# A helical minibinder against a Microviridae nonstructural protein

The starting design is an 85-residue helical minibinder that rests its first and third helices against a nonstructural protein from an unclassified member of the Microviridae.

Target sequence (possibly a single domain): MFGTKVKHQADLEVFTIFDTKTGSYEIPTLAINHLDLQRQLINMFKNPEQRNNKFLVNAEDYQVFRIATYDRKTGKLEASSMEHICNMHDLRVIAQPSGLVPEAQKTENVTYMTQQ

Starting binder sequence: NKERTEEYFDSLEEFADLLYDELEDRFKKGGNEELLKEFYKEVREFREKIREIRERGGEDAEEELDRAFRKFFRIIVKLVKKANS

The two are predicted to dock like this:
């Protein structure tokens, strides 16, 4: 029916998260592209309900990789070379201001321990 | 593919907007004028780069944009870490 029209883009990309502490990979996830995935992760980290999510709390342990593409028109998954996308802790840096305790923001050195 | 390339450009603009919206106020409140100027410069230059590549097009546009984005993101994270320290 259709000839060689340019079709896909409906292709999705497949990502996984590597746990450097255990040496294993999490269940893979789909996104439009790695930019969309990273934006989704940043937004997840901003969600107060996710404050105990392991990828946020232990972000230093996790790395994100792209591993395949998925063609929604044909249903075919095509493996690709594993490509590092980002470190999870860098997304946490963007999503959260300066750590967990804003009130300690900084007053340069006011925490003198002058009592002895 | 043209639709995929347009989605990539749109995703880049959305991500740049997200970074700007999340970070500008933090750099302003941090009080370090040098870091704030660097932040504005990097965001401006990246958006200009997106626009230039989008107008030029070509077979390598997406790969060129991806390299530019990875460099930009690395720089932004570094600036945020400096602001937090």
């Amino acid at each position: 029916m259709f000839g060689t029209k340019v079709k896909h883009q409906a292709d999705l990309e497949v990502f996984t998260i590597f746990d450097t502490k255990t040496g294993s990979y999490e269940i893979p996830t789909l996104a439009i592209n790695h930019l969309d995935l990273q934006r989704q992760l940043i937004n997840m980290f901003k969600n107060p309900e996710q404050r105990n999510n392991k990828f946020l709390v232990n972000a230093e342990d996790y790395q994100v990789f792209r591993i395949a593409t998925y063609d929604r028109k044909t249903g075919k998954l095509e493996a690709s070379s594993m490509e590092h996308i980002c470190n999870m802790h860098d997304l946490r840096v963007i999503a959260q201001p300066s750590g967990l305790v804003p009130e300690a923001q900084k007053t340069e050195n006011v925490t003198y321990m002058t009592q002895q | 593919n043209k639709e995929r390339t347009e989605e990539y450009f749109d995703s880049l603009e959305e991500f740049a907007d997200l970074l700007y919206d999340e970070l500008e106020d933090r750099f302003k409140k941090g009080g370090n004028e040098e870091l704030l100027k660097e932040f504005y410069k990097e965001v401006r230059e990246f958006r200009e780069k997106i626009r230039e590549i989008r107008e030029r097009g070509g077979e390598d546009a997406e790969e060129e944009l991806d390299r530019a984005f990875r460099k930009f993101f690395r720089i932004i994270v570094k600036l945020v870490k400096k602001a937090n320290s």

Binder helix 1 runs along the target helix bearing L35, R39, I42 and K46. Binder helix 3 reaches the target strand at E83 and H84, then covers a second target helix at D90, L91, V93 and I94. Every structure and outcome here comes from a computational model, and none has been checked by experiment.

Each mutant is made from the current lead, the best design so far, and compared with it. Mutations are always in the binder.

## The faces of helices 1 and 3

What does N84->R do at the far end of helix 3?

Prediction: Binding is expected to stay about the same. Asparagine rests against target S98. The longer arginine keeps that contact and adds hydrogen bonds to the backbone of target V93 and Q96. Such bonds at an edge may do little more than replace bonds to water. The starting design remains the current lead.

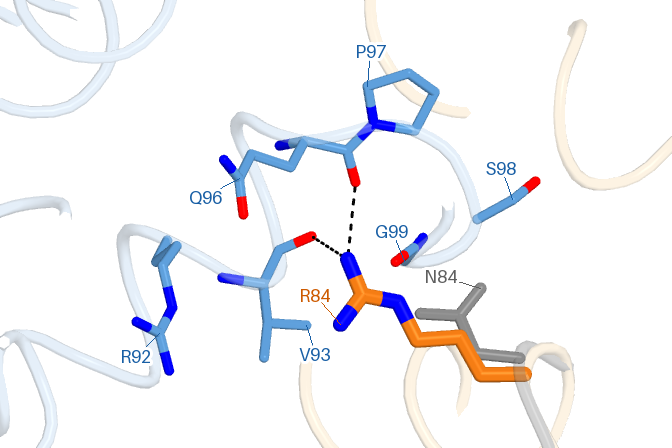
N84->R near target V93, Q96 and S98, with the old side chain in gray, the new one in orange and target residues in blue. These views use one predicted model apiece and draw its polar contacts as dashes; the discussion ignores those that don't recur across predictions.

How does the helix 1 mutant E7->M/L18->N fare?

Prediction: Modelled binding is reduced. Methionine lies against target I32, as glutamate did. Leucine 18 covered target R39 and I42, whereas the polar asparagine only grazes R39. The lost nonpolar cover is the likelier cause, although the two mutations are not tested separately.

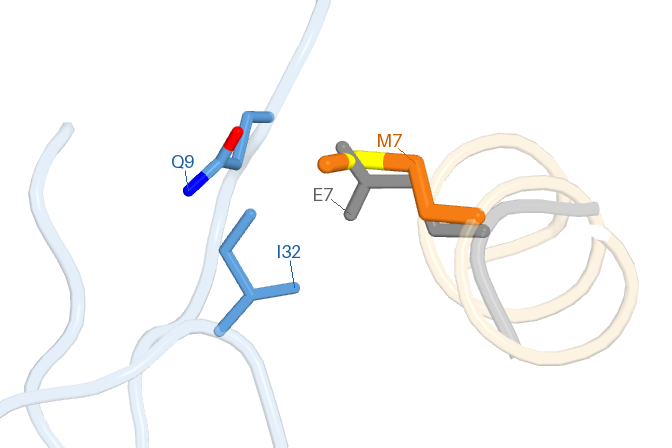
E7->M with target Q9 and I32.

What happens when V77->I adds a carbon on helix 3?

Prediction: Computed binding is essentially unchanged. Valine sits against target D90 and I94, and isoleucine also reaches target V93. There appears to be room for either branched side chain, with little reward for the larger one, so valine stays.

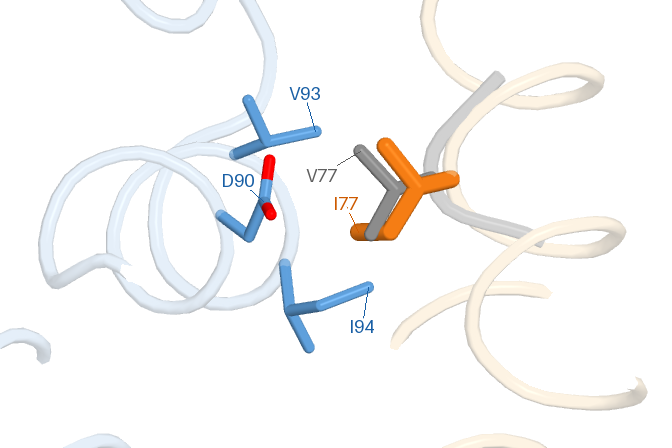
V77->I with target D90, V93 and I94.

And F73->A, one turn earlier on that helix?

Prediction: This mutation is predicted to destabilize the complex. The phenylalanine ring lies across target D90, L91 and I94, while alanine makes no lasting contact with the target. Because the mutation comes alone, it is good evidence that this nonpolar patch needs filling.

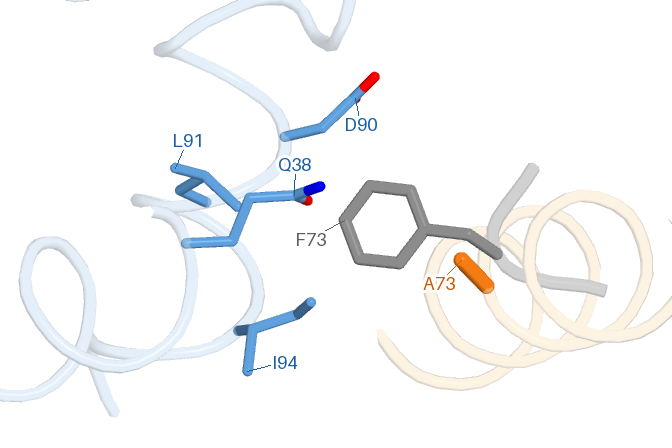
F73->A with target Q38, D90, L91 and I94.

## Helix 1 and the N-terminus

What follows from L12->K, partway along helix 1?

Prediction: Predicted binding is greatly reduced. Lysine still touches target L35, as leucine did, but it brings a charge to a hydrophobic contact. Binder Y8 comes away from target H34 and L35, and binder R4 loses its salt bridge with target E13. The main cost is probably that of burying a charged group, with these shifts as side effects.

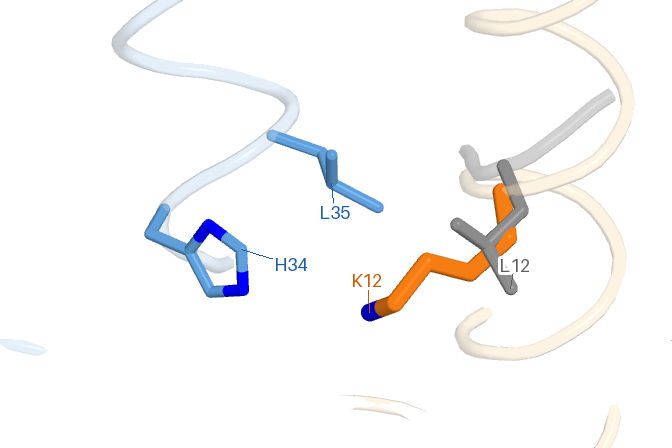
L12->K with target H34 and L35.

What comes of changing the charges at the N-terminus with N1->D/E3->K?

Prediction: The complex is expected to be about as stable as before. Both original residues touch target Q9, and neither replacement holds a steady contact. That suggests the tip of the binder contributes little. The current lead is still the starting design.

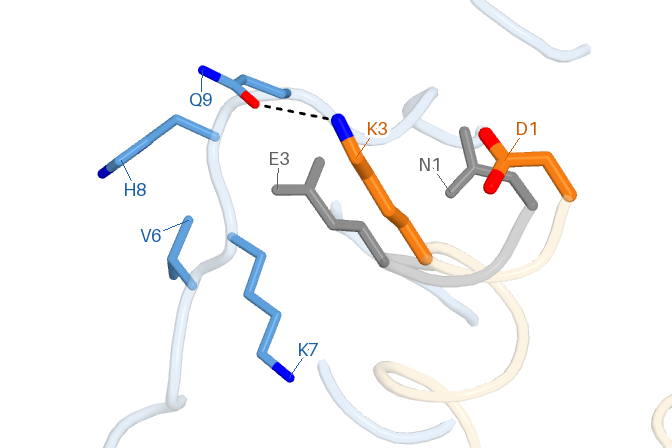
N1->D/E3->K with target V6, K7, H8 and Q9.

How does L18->G/L19->F play out, with one side chain removed and its neighbor enlarged?

Prediction: Binding is reduced in the model. Glycine gives up the leucine's hold on target R39 and I42. At position 19, leucine touched target I94, but phenylalanine lies against target I42 and K46. Binder F15 also leaves target L35, and binder E22 no longer nestles against target K46. Glycine tends to loosen helices, so it may contribute, but the ring's own effect cannot be separated out.

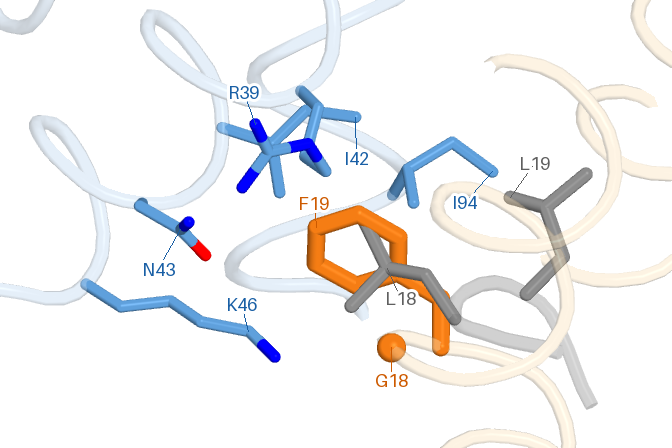
L18->G/L19->F with target R39, I42, N43, K46 and I94.

What about R4->L, near the start of helix 1?

Prediction: Predicted binding is unchanged, or nearly so. Arginine's salt bridge with target E13 gives way to a leucine contact with target V6. Either the two are worth about the same or neither matters much at this margin. The mutant is set aside.

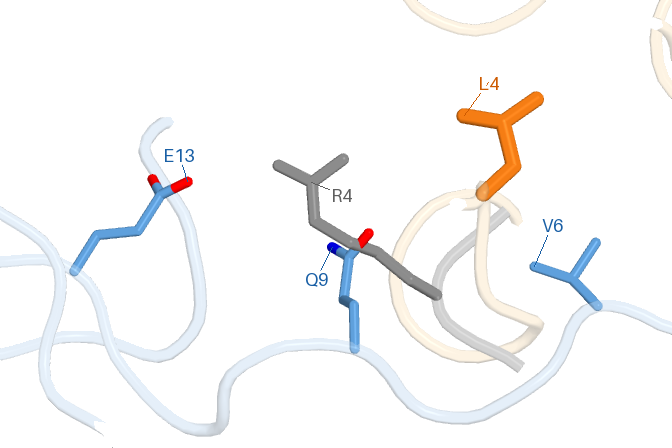
R4->L with target V6, Q9 and E13.

What does E22->T do farther along helix 1?

Prediction: The mutation is predicted to stabilize the complex. Glutamate lay against target K46 and formed a salt bridge with it. Threonine stays against that lysine, hydrogen-bonds to it and also touches target I94. Binder L23 now reaches the same isoleucine. With both a hydroxyl and a methyl group, threonine plausibly suits this boundary between charged and nonpolar surface. This mutant becomes the current lead.

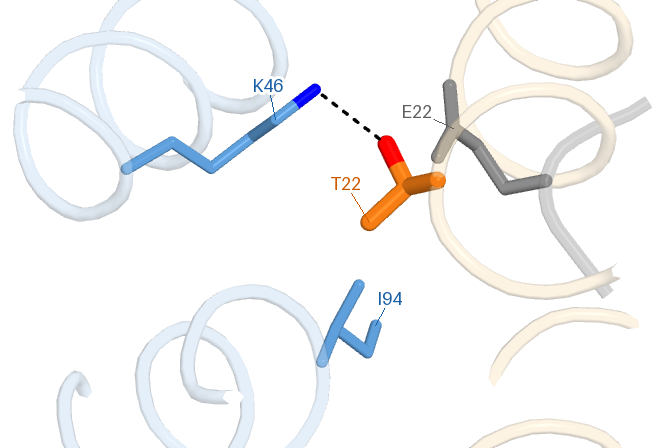
E22->T with target K46 and I94.

What does N1->D do by itself, now that T22 is in place?

Prediction: No real change in binding is expected. In the current lead, asparagine touches and hydrogen-bonds to target Q9, while aspartate has no persistent partner. This agrees with the earlier N-terminal mutant, as one might expect of a flexible chain end. N1 is retained.

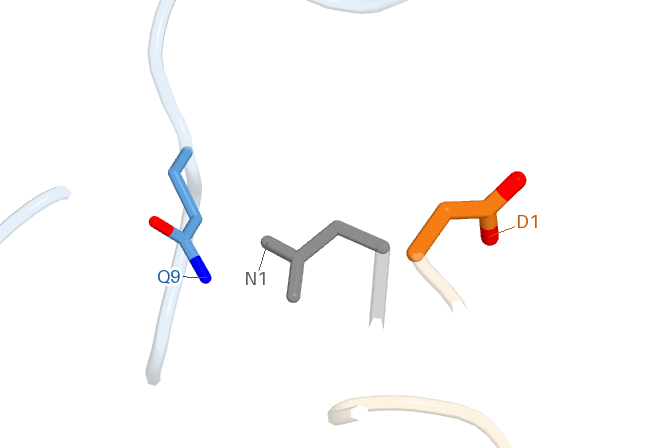
N1->D with target Q9.

What happens when L12->A/F15->L shrinks two hydrophobic side chains on helix 1?

Prediction: Predicted binding is improved. Alanine only brushes target L35, which leucine 12 pressed against. Phenylalanine 15 spanned target L35, Q38, R39 and I42, and its replacement keeps just L35 and R39. Binder L18 gains a contact with target N43, while binder S11 slips off target L35.

The contacts alone do not explain the gain. Smaller side chains may let the helix settle more comfortably, but neither mutation can be credited by itself. Alanine's acceptability here also suggests that lysine's problem was its charge or length. Both mutations join T22 in the current lead.

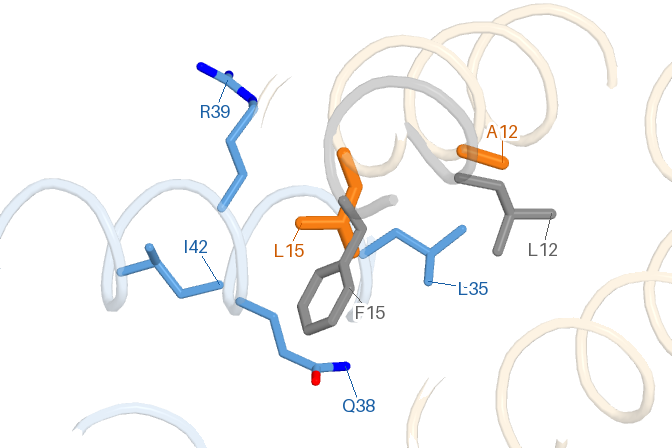
L12->A/F15->L with target L35, Q38, R39 and I42.

## The polar borders and their neighbors

How does E7->Q/D66->R, with a mutation on each contacting helix, turn out?

Prediction: Computed binding stays much the same. Glutamine keeps glutamate's contact with target I32. Aspartate 66 hydrogen-bonded to target H34 but sat near the negative target E83. The new arginine loses that bond and sits near the target's own R66. One repulsion seems to replace another, and the mutant is not kept.

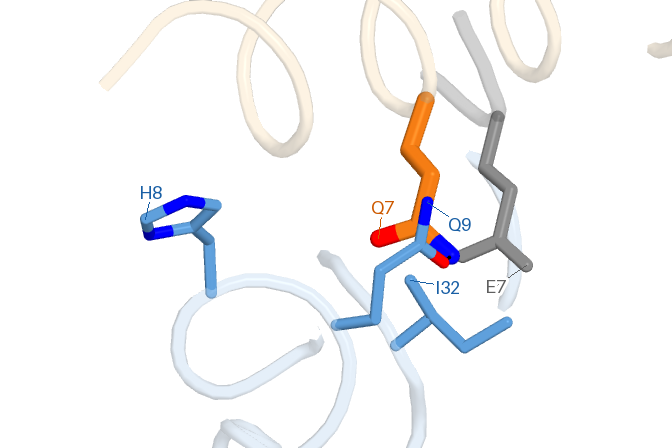
E7->Q with target H8, Q9 and I32.

What is the effect of L18->A/T22->S on helix 1?

Prediction: The pair is predicted to destabilize the complex. Alanine still meets target R39 but cannot reach target I42 and N43 as leucine did. Serine preserves the hydrogen bond to target K46 but, lacking threonine's methyl group, loses target I94. Either loss could be responsible, and keeping the hydrogen bond is evidently not enough to offset them.

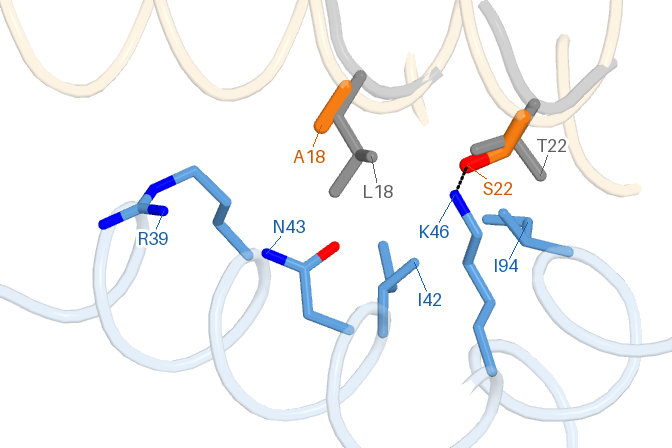
L18->A/T22->S with target R39, I42, N43, K46 and I94.

What does K78->V/N84->S do toward the end of helix 3?

Prediction: Modelled binding is about the same. Neither lysine nor valine at position 78 engages the target, and serine 84 only skims target S98, where asparagine rested. Together with the earlier arginine, this suggests that position 84 is permissive. The current lead stands.

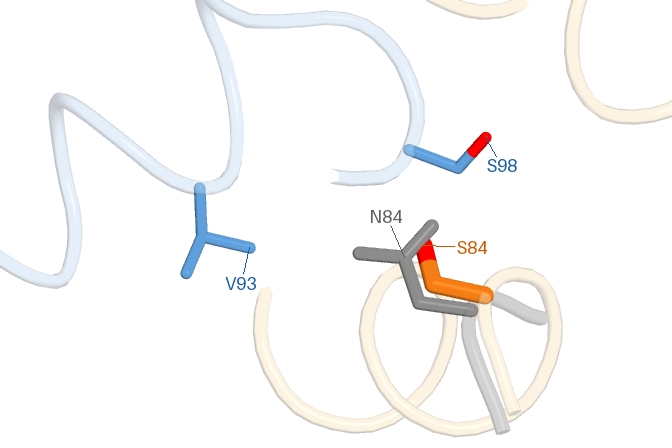
N84->S with target V93 and S98.

What happens when Y8->I exchanges a ring for a branched side chain on helix 1?

Prediction: Predicted binding is effectively unchanged. In the current lead, tyrosine lies against target N33, H34 and L35 and hydrogen-bonds to H34. Isoleucine keeps only L35. Binder F69 also loses target H34, and binder R4 comes near the like-charged target R66. The contacts do not explain why this costs so little, though covering L35 may be the main job here. Tyrosine stays.

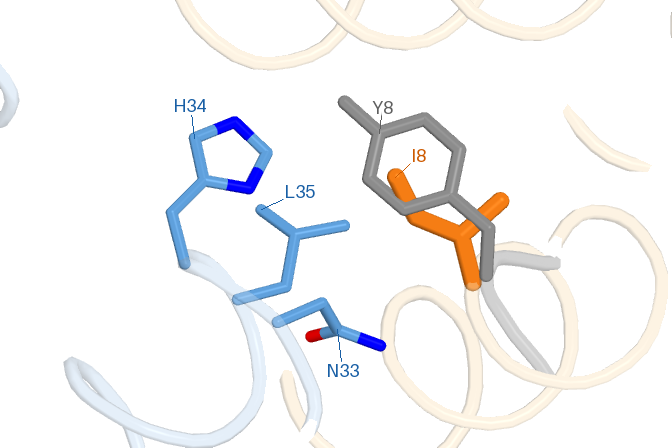
Y8->I with target N33, H34 and L35.

And R4->I, one turn nearer the N-terminus?

Prediction: The model shows no clear difference in binding. In the current lead, arginine rests against target Q9, whereas isoleucine touches target D11. The partners of position 4 vary from design to design, which suggests a loosely held edge. This mutant is not carried forward.

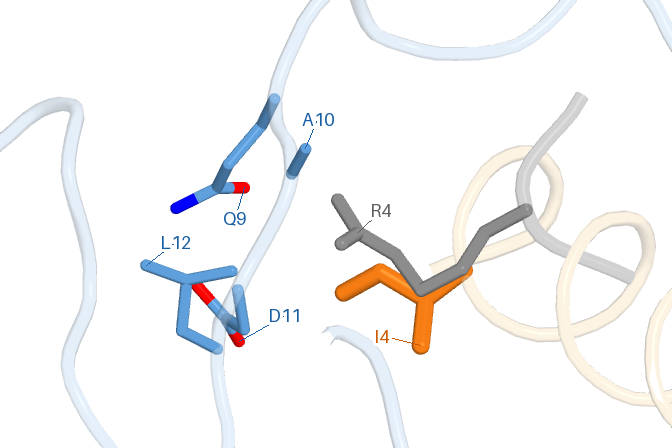
R4->I with target Q9, A10, D11 and L12.

## What this target wants

The best design overall carries L12->A/F15->L/E22->T. Its predicted binding is greatly improved over the starting design, and its interface is modelled with confidence.

Final binder sequence: NKERTEEYFDSAEELADLLYDTLEDRFKKGGNEELLKEFYKEVREFREKIREIRERGGEDAEEELDRAFRKFFRIIVKLVKKANS

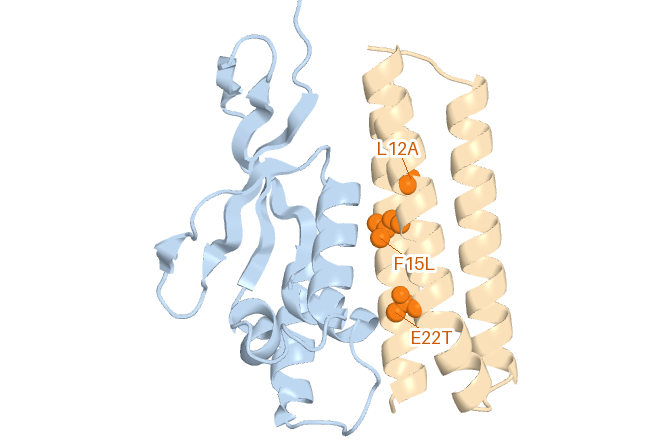
The whole final complex, with the target in pale blue, the binder in pale orange and the side chains that differ from the start as orange spheres.

The predictions favor a large hydrophobic side chain such as F73 on binder helix 3, covering target L91 and I94, with valine or isoleucine at binder position 77. On helix 1 they favor the compact nonpolar pair A12 and L15 beside target L35, and threonine at position 22 between target K46 and I94. Binder L18, over target R39, I42 and N43, also looks important: every mutant replacing it has reduced predicted binding, although each carries a second mutation.

Salt bridges link binder E14 to target R39, binder R70 to target E83 and binder K81 to target D90, while binder R26 hydrogen-bonds to the target backbone. These persist from the start, but no mutant tests them directly. Binder positions 1, 3, 4, 7, 8, 66, 78 and 84 appear more forgiving, and no change tried there brings a clear predicted gain.

Above all, the predictions argue against lysine at binder position 12, where a charge would meet target L35. They also disfavor stripping the ring from binder position 73 and, less certainly, putting a small or polar residue at binder position 18.